# Fitting an antibody to a molybdopterin synthase subunit

How does a binder cover an oily patch while satisfying the polar groups around it? That is the problem posed by this site on the sulfur carrier subunit of molybdopterin synthase from Enterobacterales, where aromatic and aliphatic side chains lie among amides, charges and exposed backbone.

The target: MVKVSLPRQFMSYTDLIGDFESQGTTIQSVLGELVDTYPFLKVQLYNNDRALRNFVNLFVNEQMEVNLSASIPSCSRIKIIVAVAGG

The starting antibody Fv: VH: DVQLQESGPGLVKPSQSLSLTCSVTGYSSTSDDVWSWIRQFPGNKLEWMGYITSKGLEKFNPSLKSRFSITRDTSKNQFFLKLNSVTTEDTATYYCTRIDFSESYGDFWGQGTSVTVSS VL: DIQLTQTTSSLSASLGDRVTISCRASQDIFLTMNWYQQKPDGTVKLLIYYGDELASGVPSRFTASGSGRDYSLAISNLEQEDIATYFCQQILTLPPTFGGGTKLEIK

Folding the sequences together gives this model.
């Protein structure tokens, strides 16, 4: 199971108490399961071109990741961070 | 394309329940849809009341506490508002909305129905 | 709750003008601002979502910008059909909240 940690700003649109759990094997498939479950997160994560919004950052096992097609181990943690205002 | 129409009583007495129906036509079903109620008070102030997702997740404005509920009948393409224990402060125009998260963020509103709460 | 302030409640302009409607949030909202048009008959349309994305079927003379707390909607080449009240809405947190509206009239 891949675990996804959401920023506090996103939690109000979910019924999660903790992390989201997914059986996806790529970042794209894990995030796909997330937004299928919580439709409002789709607008928060993606622009109209299906790319991550500029203020959204992903860390996979503590390393910043930009390639959504990357395969990830089943024990992985994805951390979603919305950048703090500053620019 | 997608059309929403609110229906229900225009006048409700204080302490009673308000029930409204939203009927949807021209819709192709998706798993990403969100159904909501928004009201507009005299003086133009808009208030989001709550939503239900196609998977049944419900979110409500805390200002409504436990007075407000949404239900839906997918076989009739309808969803419903119930607001209990109304007061004159619930006098408003009530809109139903549907958010389509397909290719672009599509936000569709009904025409609105006026509800007066008065003795 | 996040408060949105539209300090201009009413605005008059001439056909062909460019007008700007402002909205200030009580905290940073990270571009999660929508803009709506409400016609005099009460019909409501989404114009702009997530800061600057044009909704389907909306003319390109509508544009939006902003960051942090401060957001604006611009209408270029003003037309008669633009007589309406314009509302901002934040969707960063529940409950989504709206500004008080700016009524646009054509003189």
């Amino acid at each position: 199971m891949v675990k996804v940690s959401l920023p506090r700003q996103f939690m109000s649109y979910t019924d999660l108490i903790g992390d989201f759990e997914s059986q996806g094997t790529t970042i794209q498939s894990v995030l796909g399961e997330l937004v299928d479950t919580y439709p409002f997160l789709k607008v928060q994560l993606y622009n109209n071109d299906r790319a991550l919004r500029n203020f959204v950052n992903l860390f996979v096992n503590e390393q910043m990741e930009v390639n959504l097609s990357a395969s990830i181990p089943s024990c992985s943690r994805i951390k979603i961070i919305v950048a703090v205002a500053g620019g | 394309d997608v059309q929403l129409q609110e229906s229900g009583p225009g006048l409700v007495k204080p302490s009673q329940s308000l029930s409204l129906t939203c009927s949807v036509t021209g819709y192709s079903s998706t798993s990403d849809d969100v159904w909501s109620w928004i009201r507009q008070f005299p003086g133009n102030k808009l208030e989001w009341m709550g939503y239900i997702t196609s998977k049944g997740l419900e979110k409500f404005n805390p200002s409504l506490k436990s007075r407000f509920s949404i239900t839906r009948d997918t076989s009739k393409n309808q969803f419903f508002l119930k607001l209990n224990s109304v007061t004159t402060e619930d006098t408003a125009t009530y809109y139903c909305t549907r958010i389509d998260f397909s290719e672009s963020y599509g936000d569709f509103w009904g025409q609105g129905t006026s509800v007066t709460v008065s003795s | 709750d996040i408060q949105l302030t539209q300090t201009t409640s009413s605005l008059s302009a001439s056909l062909g003008d460019r007008v700007t409607i402002s909205c200030r949030a009580s905290q940073d909202i990270f571009l999660t601002m929508n803009w709506y048009q409400q016609k005099p008959d009460g019909t409501v349309k989404l114009l702009i979502y997530y800061g600057d994305e044009l909704a389907s079927g909306v003319p390109s003379r509508f544009t939006a910008s902003g960051s942090g707390r401060d957001y604006s909607l611009a209408i270029s080449n003003l037309e008669q059909e633009d007589i309406a009240t314009y509302f901002c809405q934040q969707i960063l947190t529940l409950p989504p909240t709206f500004g008080g509206g700016t009524k646009l009239e054509i003189k």

All structures here are computed, and each change is judged from a predicted interface, with nothing measured. Numbering runs sequentially along each chain rather than by an antibody scheme. Binder residues are marked heavy or light, and unmarked residues belong to the target.

Initially, heavy-chain side chains gather around the target's helical P39, F40 and V43, while light CDR-L3 lies along Q9, S12 and Y13. Each design is built on and compared with the best so far, the incumbent.

## 1. Heavy F101→L

Could heavy F101→L give the binder a tighter hold? Yes, a tighter hold is predicted.

This CDR-H3 phenylalanine packs against P39, F40, K42 and V43. Leucine gives up the packing on K42 but keeps the other three and the backbone hydrogen bond to K42. Heavy Y105 also gains F40, and heavy K55 gains P39 as heavy V34 loses it. Perhaps the smaller side chain lets its neighbours settle around the patch. This design becomes the incumbent.

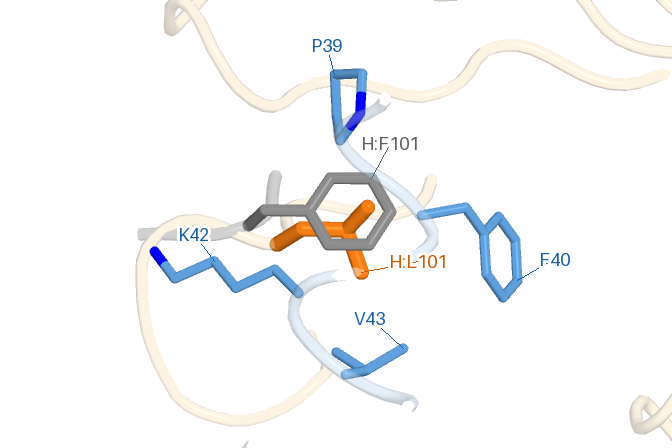
Heavy F101→L beside P39, F40, K42 and V43, with the old side chain gray, the new one orange and the target's residues blue. Throughout, dashed lines are the polar contacts of just the one model drawn; some don't hold up in repeat predictions, and the text doesn't count them.

## 2. Light T93→G

How would you describe the impact of light T93→G on binding? Negative, according to the model.

The CDR-L3 threonine rests against Q9, whereas glycine makes a backbone hydrogen bond to Y13. Light F30 and light L31 gain backbone bonds to R53, but heavy K55, heavy Y105 and light Y50 each lose a packing contact. The new bonds may not repay the lost packing and a floppier loop. Threonine stays.

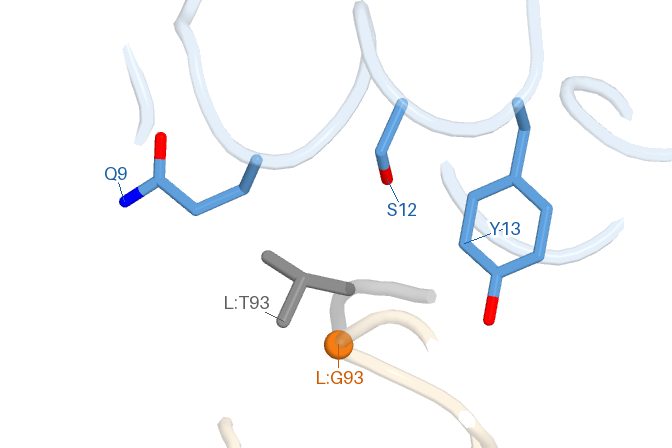
Light T93→G with the target's Q9, S12 and Y13.

## 3. Heavy S102→N and light L94→I

What do heavy S102→N and light L94→I together do to affinity? Predicted affinity decreases.

In CDR-H3, serine's backbone hydrogen bond to K42 disappears, and asparagine only grazes K42 and R50. In CDR-L3, isoleucine keeps leucine's packing on S12 and Y13 and its backbone bond to S12. The visible loss is on the heavy side, but neither mutation can be blamed alone. Both are dropped.

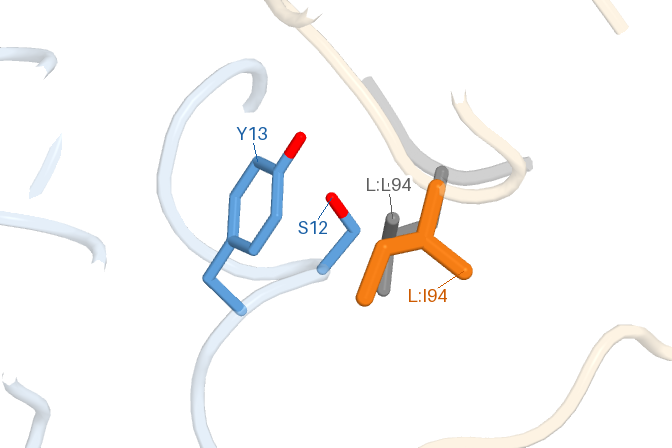
Light L94→I with the target's S12 and Y13.

## 4. Light L94→D

With light L94→D, is binding increased, decreased or unchanged? Decreased, and by a large predicted margin.

Aspartate keeps leucine's contacts with S12 and Y13, yet heavy Y51 loses its packing on Y13, heavy K59 on T14 and heavy K55 on P39. A charge is probably costly to bury here, and the disturbance seems to spread into CDR-H2. Leucine stays.

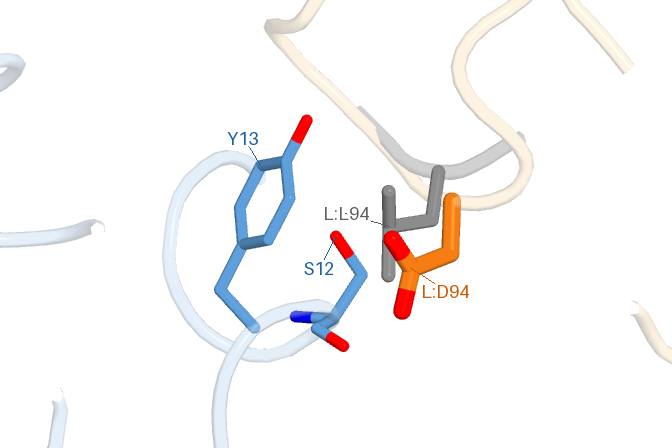
Light L94→D with the target's S12 and Y13.

## 5. Light L92→Q

Does binding drop with light L92→Q? Yes, it is expected to drop.

This CDR-L3 leucine packs on Q9, while glutamine merely brushes Q9, Y13 and Q44. Heavy L101 also loses V43, light F30 loses A83 and light Y50 loses Q44. The flexible amide apparently finds no firm partner, and the incumbent stands.

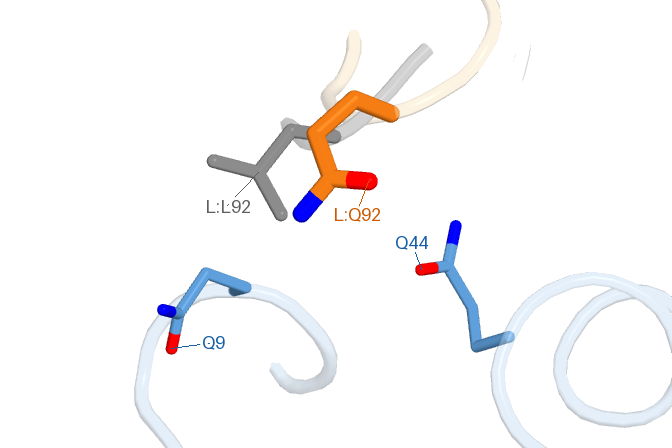
Light L92→Q with the target's Q9 and Q44.

## 6. Light P96→M

Would you regret ordering light P96→M? No, it improves predicted binding.

Proline, late in CDR-L3, scarcely reaches Y13. Methionine packs against both Y13 and F40, with no other contacts changing. Its long, pliable, nonpolar side chain plausibly fills space beside the two rings. This design becomes the incumbent.

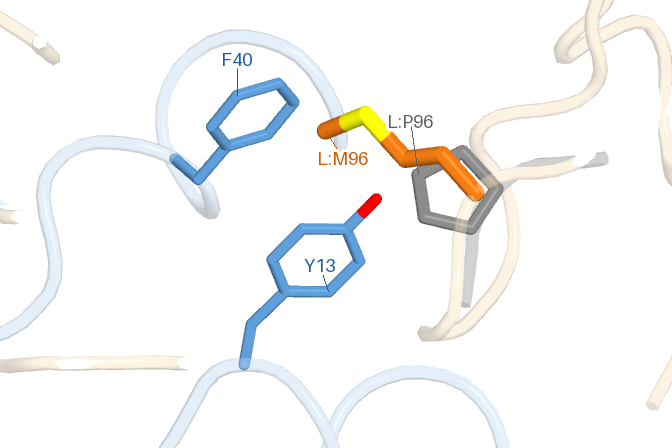
Light P96→M with the target's Y13 and F40.

## 7. Light L94→Y

Could light L94→Y tighten the hold? No, the modelled hold is far looser.

Tyrosine preserves leucine's contacts with S12 and Y13, but heavy K59 loses its packing on T14 and light T93 loses a hydrogen bond to S12. Since both a large ring and a small acid fare badly, this position probably demands the right shape as well as nonpolar character. Leucine stays again.

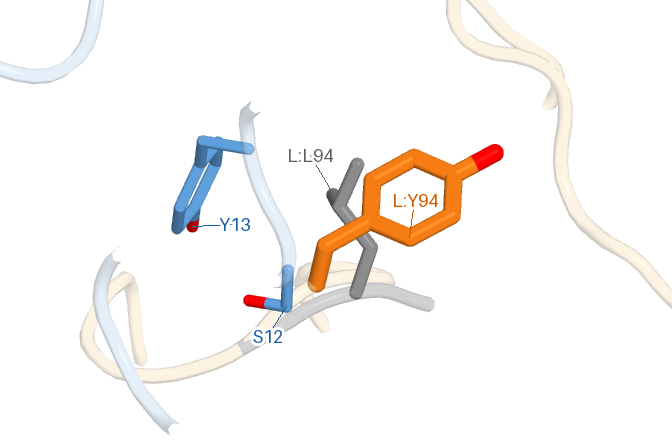
Light L94→Y with the target's S12 and Y13.

## 8. Heavy S31→I and heavy Y105→V

What is the impact of heavy S31→I with heavy Y105→V? Negative, the prediction suggests.

Heavy position 31, in CDR-H1, has no lasting target contact as either residue. In CDR-H3, tyrosine covers F40 and V43, while valine reaches only V43. That makes the valine a suspect, though the pair cannot settle it. Neither mutation is kept.

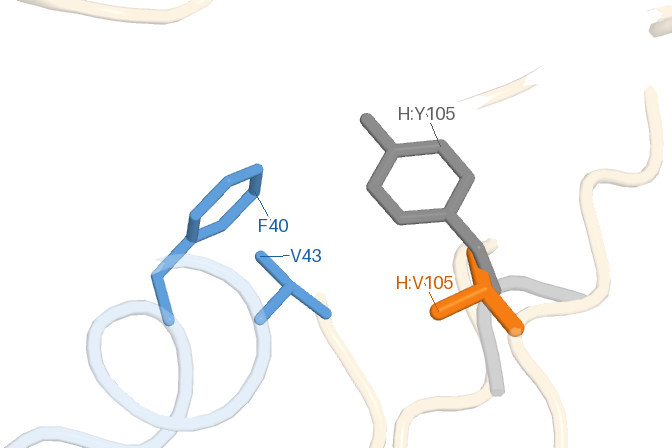
Heavy Y105→V with the target's F40 and V43.

## 9. Heavy Y105→V

How does heavy Y105→V alone affect affinity? Computed affinity decreases.

Tyrosine's packing on F40 and V43 shrinks to a glancing touch on V43. Valine therefore sets the design back without the CDR-H1 mutation, though whether the cause is lost contact or valine's own shape is unclear. The incumbent stands.

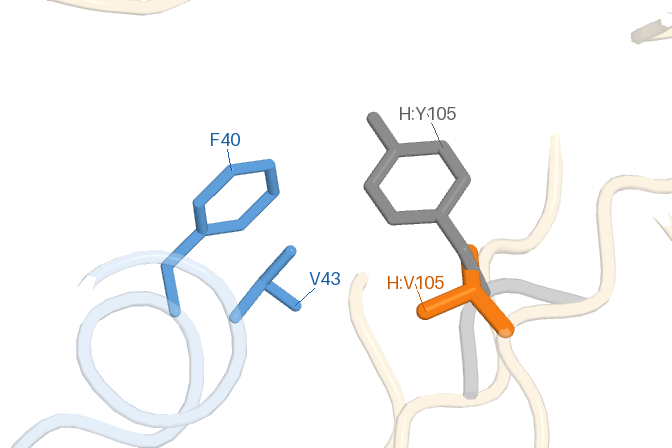
Heavy Y105→V with the target's F40 and V43.

## 10. Heavy D32→P

Does heavy D32→P leave binding higher, lower or unchanged? About unchanged, as modelled.

The CDR-H1 aspartate forms a salt bridge with K42, and proline makes no steady contact. The bridge seems to add little, perhaps because water competes for both charges. With no gain, aspartate stays.

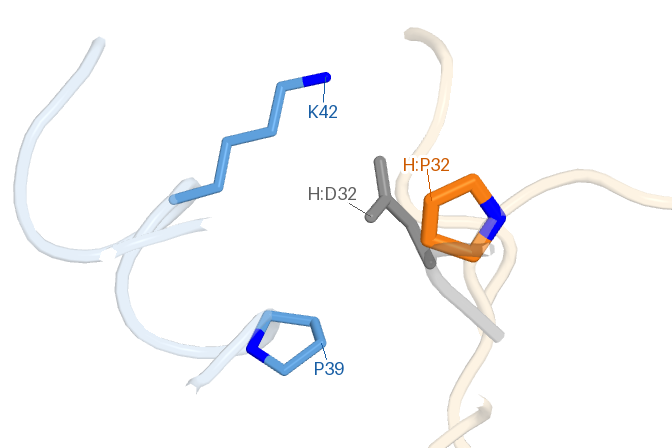
Heavy D32→P with the target's P39 and K42.

## 11. Heavy Y105→G

Does binding fall with heavy Y105→G? No, it is predicted to hold roughly steady.

Glycine gives up tyrosine's packing on both F40 and V43, so lost packing alone cannot explain the valine result. Valine's branching next to the backbone may suit this loop poorly, although the contacts do not show it. The incumbent keeps its tyrosine.

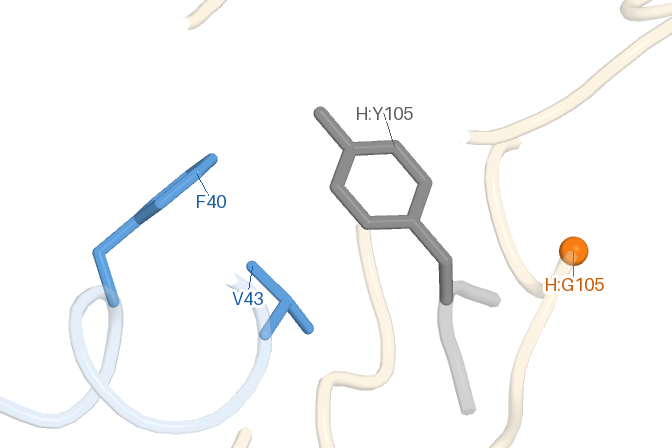
Heavy Y105→G with the target's F40 and V43.

## 12. Light Y50→F and light L94→I

Would you regret ordering light Y50→F with light L94→I? Probably, since predicted binding gets worse.

In CDR-L2, phenylalanine retains tyrosine's packing on V43, Q44 and R53 but, lacking the hydroxyl, loses the hydrogen bond to Q44. Isoleucine again matches leucine's contacts with S12 and Y13. The missing bond could matter, but isoleucine has now appeared in two weaker pairs and may contribute. Both mutations are discarded.

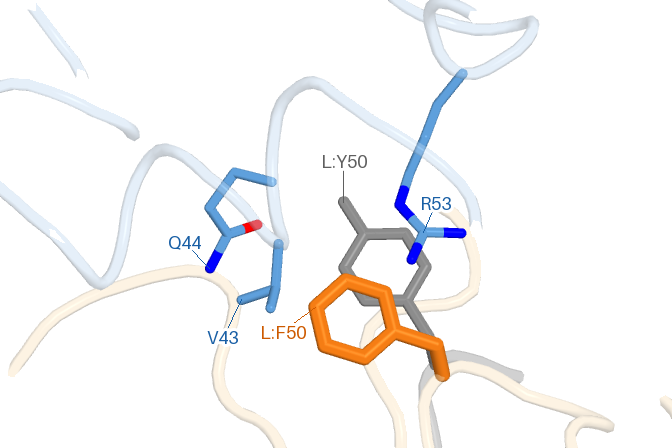
Light Y50→F with the target's V43, Q44 and R53.

## 13. Light T32→N and light L92→D

Could light T32→N with light L92→D strengthen the grip? Yes, the model expects a firmer grip.

In CDR-L1, threonine hardly touches Q44, whereas asparagine hydrogen-bonds to R53. Aspartate keeps the packing on Q9 that glutamine lost at light position 92. Light F30 gains a backbone bond to R53, and light Y50 gains a bond to the Y46 backbone and packing on N47, while light T93 loses its bond to S12.

A richer polar network along this target loop may explain the gain, though neither mutation is tested alone. Both enter the new incumbent.

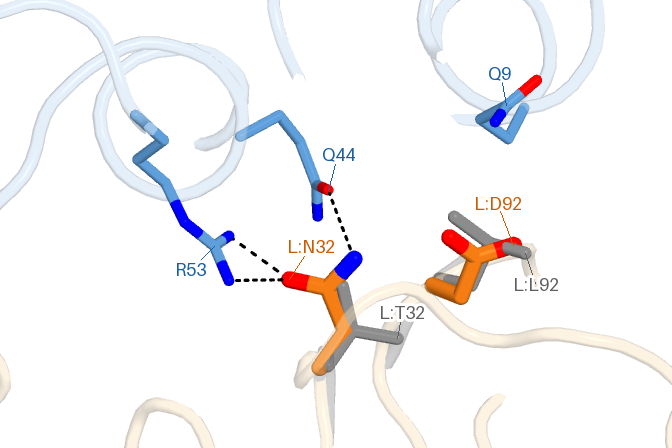
Light L92→D and light T32→N with the target's Q9, Q44 and R53.

## 14. Heavy S102→K

What impact does heavy S102→K have? A negligible one, by prediction.

In this incumbent, serine only skims K42, and lysine only skims K42 and R50. Its positive charge probably stays in solvent, avoiding much repulsion from these basic residues. Serine stays.

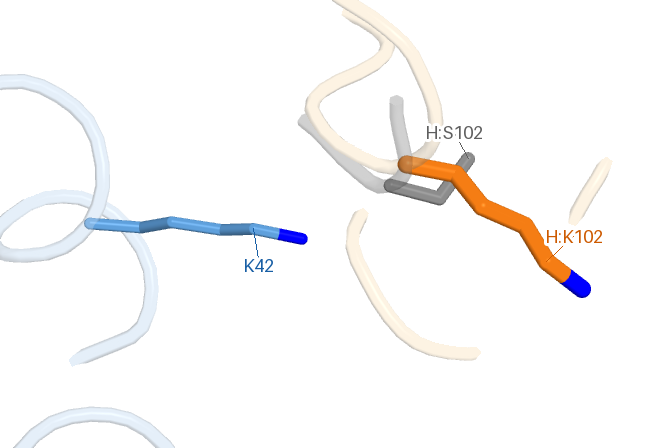
Heavy S102→K with the target's K42.

## 15. Light N32→W

What does light N32→W do to affinity? Predicted affinity falls sharply.

Tryptophan packs on F10, Q44, R53 and V82 and hydrogen-bonds to Q44 and the V43 backbone. However, asparagine's bond to R53 is gone, as is the bond from light Y50 to Y46. The bulky ring may disrupt the polar network, so that more contact makes a poorer fit. Asparagine stays.

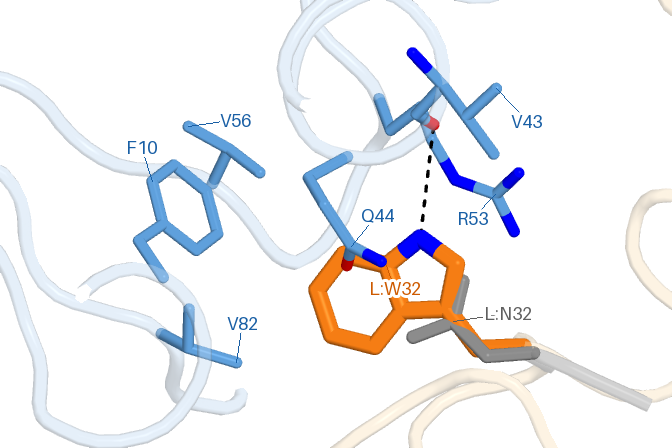
Light N32→W with the target's F10, V43, Q44, R53, V56 and V82.

## What does this target want?

The best is design 13, carrying heavy F101→L and light T32→N, L92→D and P96→M. Its interface is confidently modelled, and its predicted binding is far better than that of the starting antibody.

Its sequence: VH: DVQLQESGPGLVKPSQSLSLTCSVTGYSSTSDDVWSWIRQFPGNKLEWMGYITSKGLEKFNPSLKSRFSITRDTSKNQFFLKLNSVTTEDTATYYCTRIDLSESYGDFWGQGTSVTVSS VL: DIQLTQTTSSLSASLGDRVTISCRASQDIFLNMNWYQQKPDGTVKLLIYYGDELASGVPSRFTASGSGRDYSLAISNLEQEDIATYFCQQIDTLPMTFGGGTKLEIK

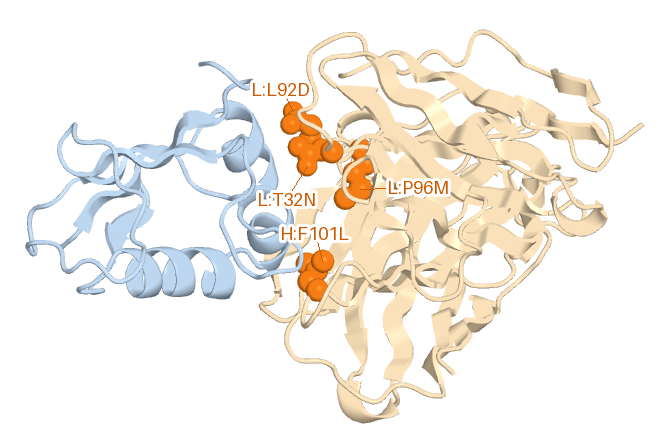
The whole final complex, with the target pale blue, the binder pale orange and the side chains that differ from the start as orange spheres.

The predictions favor flexible nonpolar side chains on the oily patch: leucine at heavy 101 against P39, F40 and V43, and methionine at light 96 against F40. Beside S12 and Y13, they favor keeping leucine at light 94 and threonine at light 93.

Along the Y46 to R53 loop, they favor hydrogen bonding, with tyrosine at light 50 and a compact asparagine at light 32, the latter supported together with aspartate at light 92 on Q9. Heavy Y51 on Y13 and F40, heavy K59 along S12 to T14, and light F30 on F55 and V82 to V84 also line the interface, though none is varied here.

The salt bridge from heavy D32 and the ring of heavy Y105 each appear dispensable, and heavy 102 tolerates lysine. The substitutions most strongly disfavored are aspartate or tyrosine at light 94 and tryptophan at light 32, followed by glycine at light 93, glutamine at light 92 and valine at heavy 105.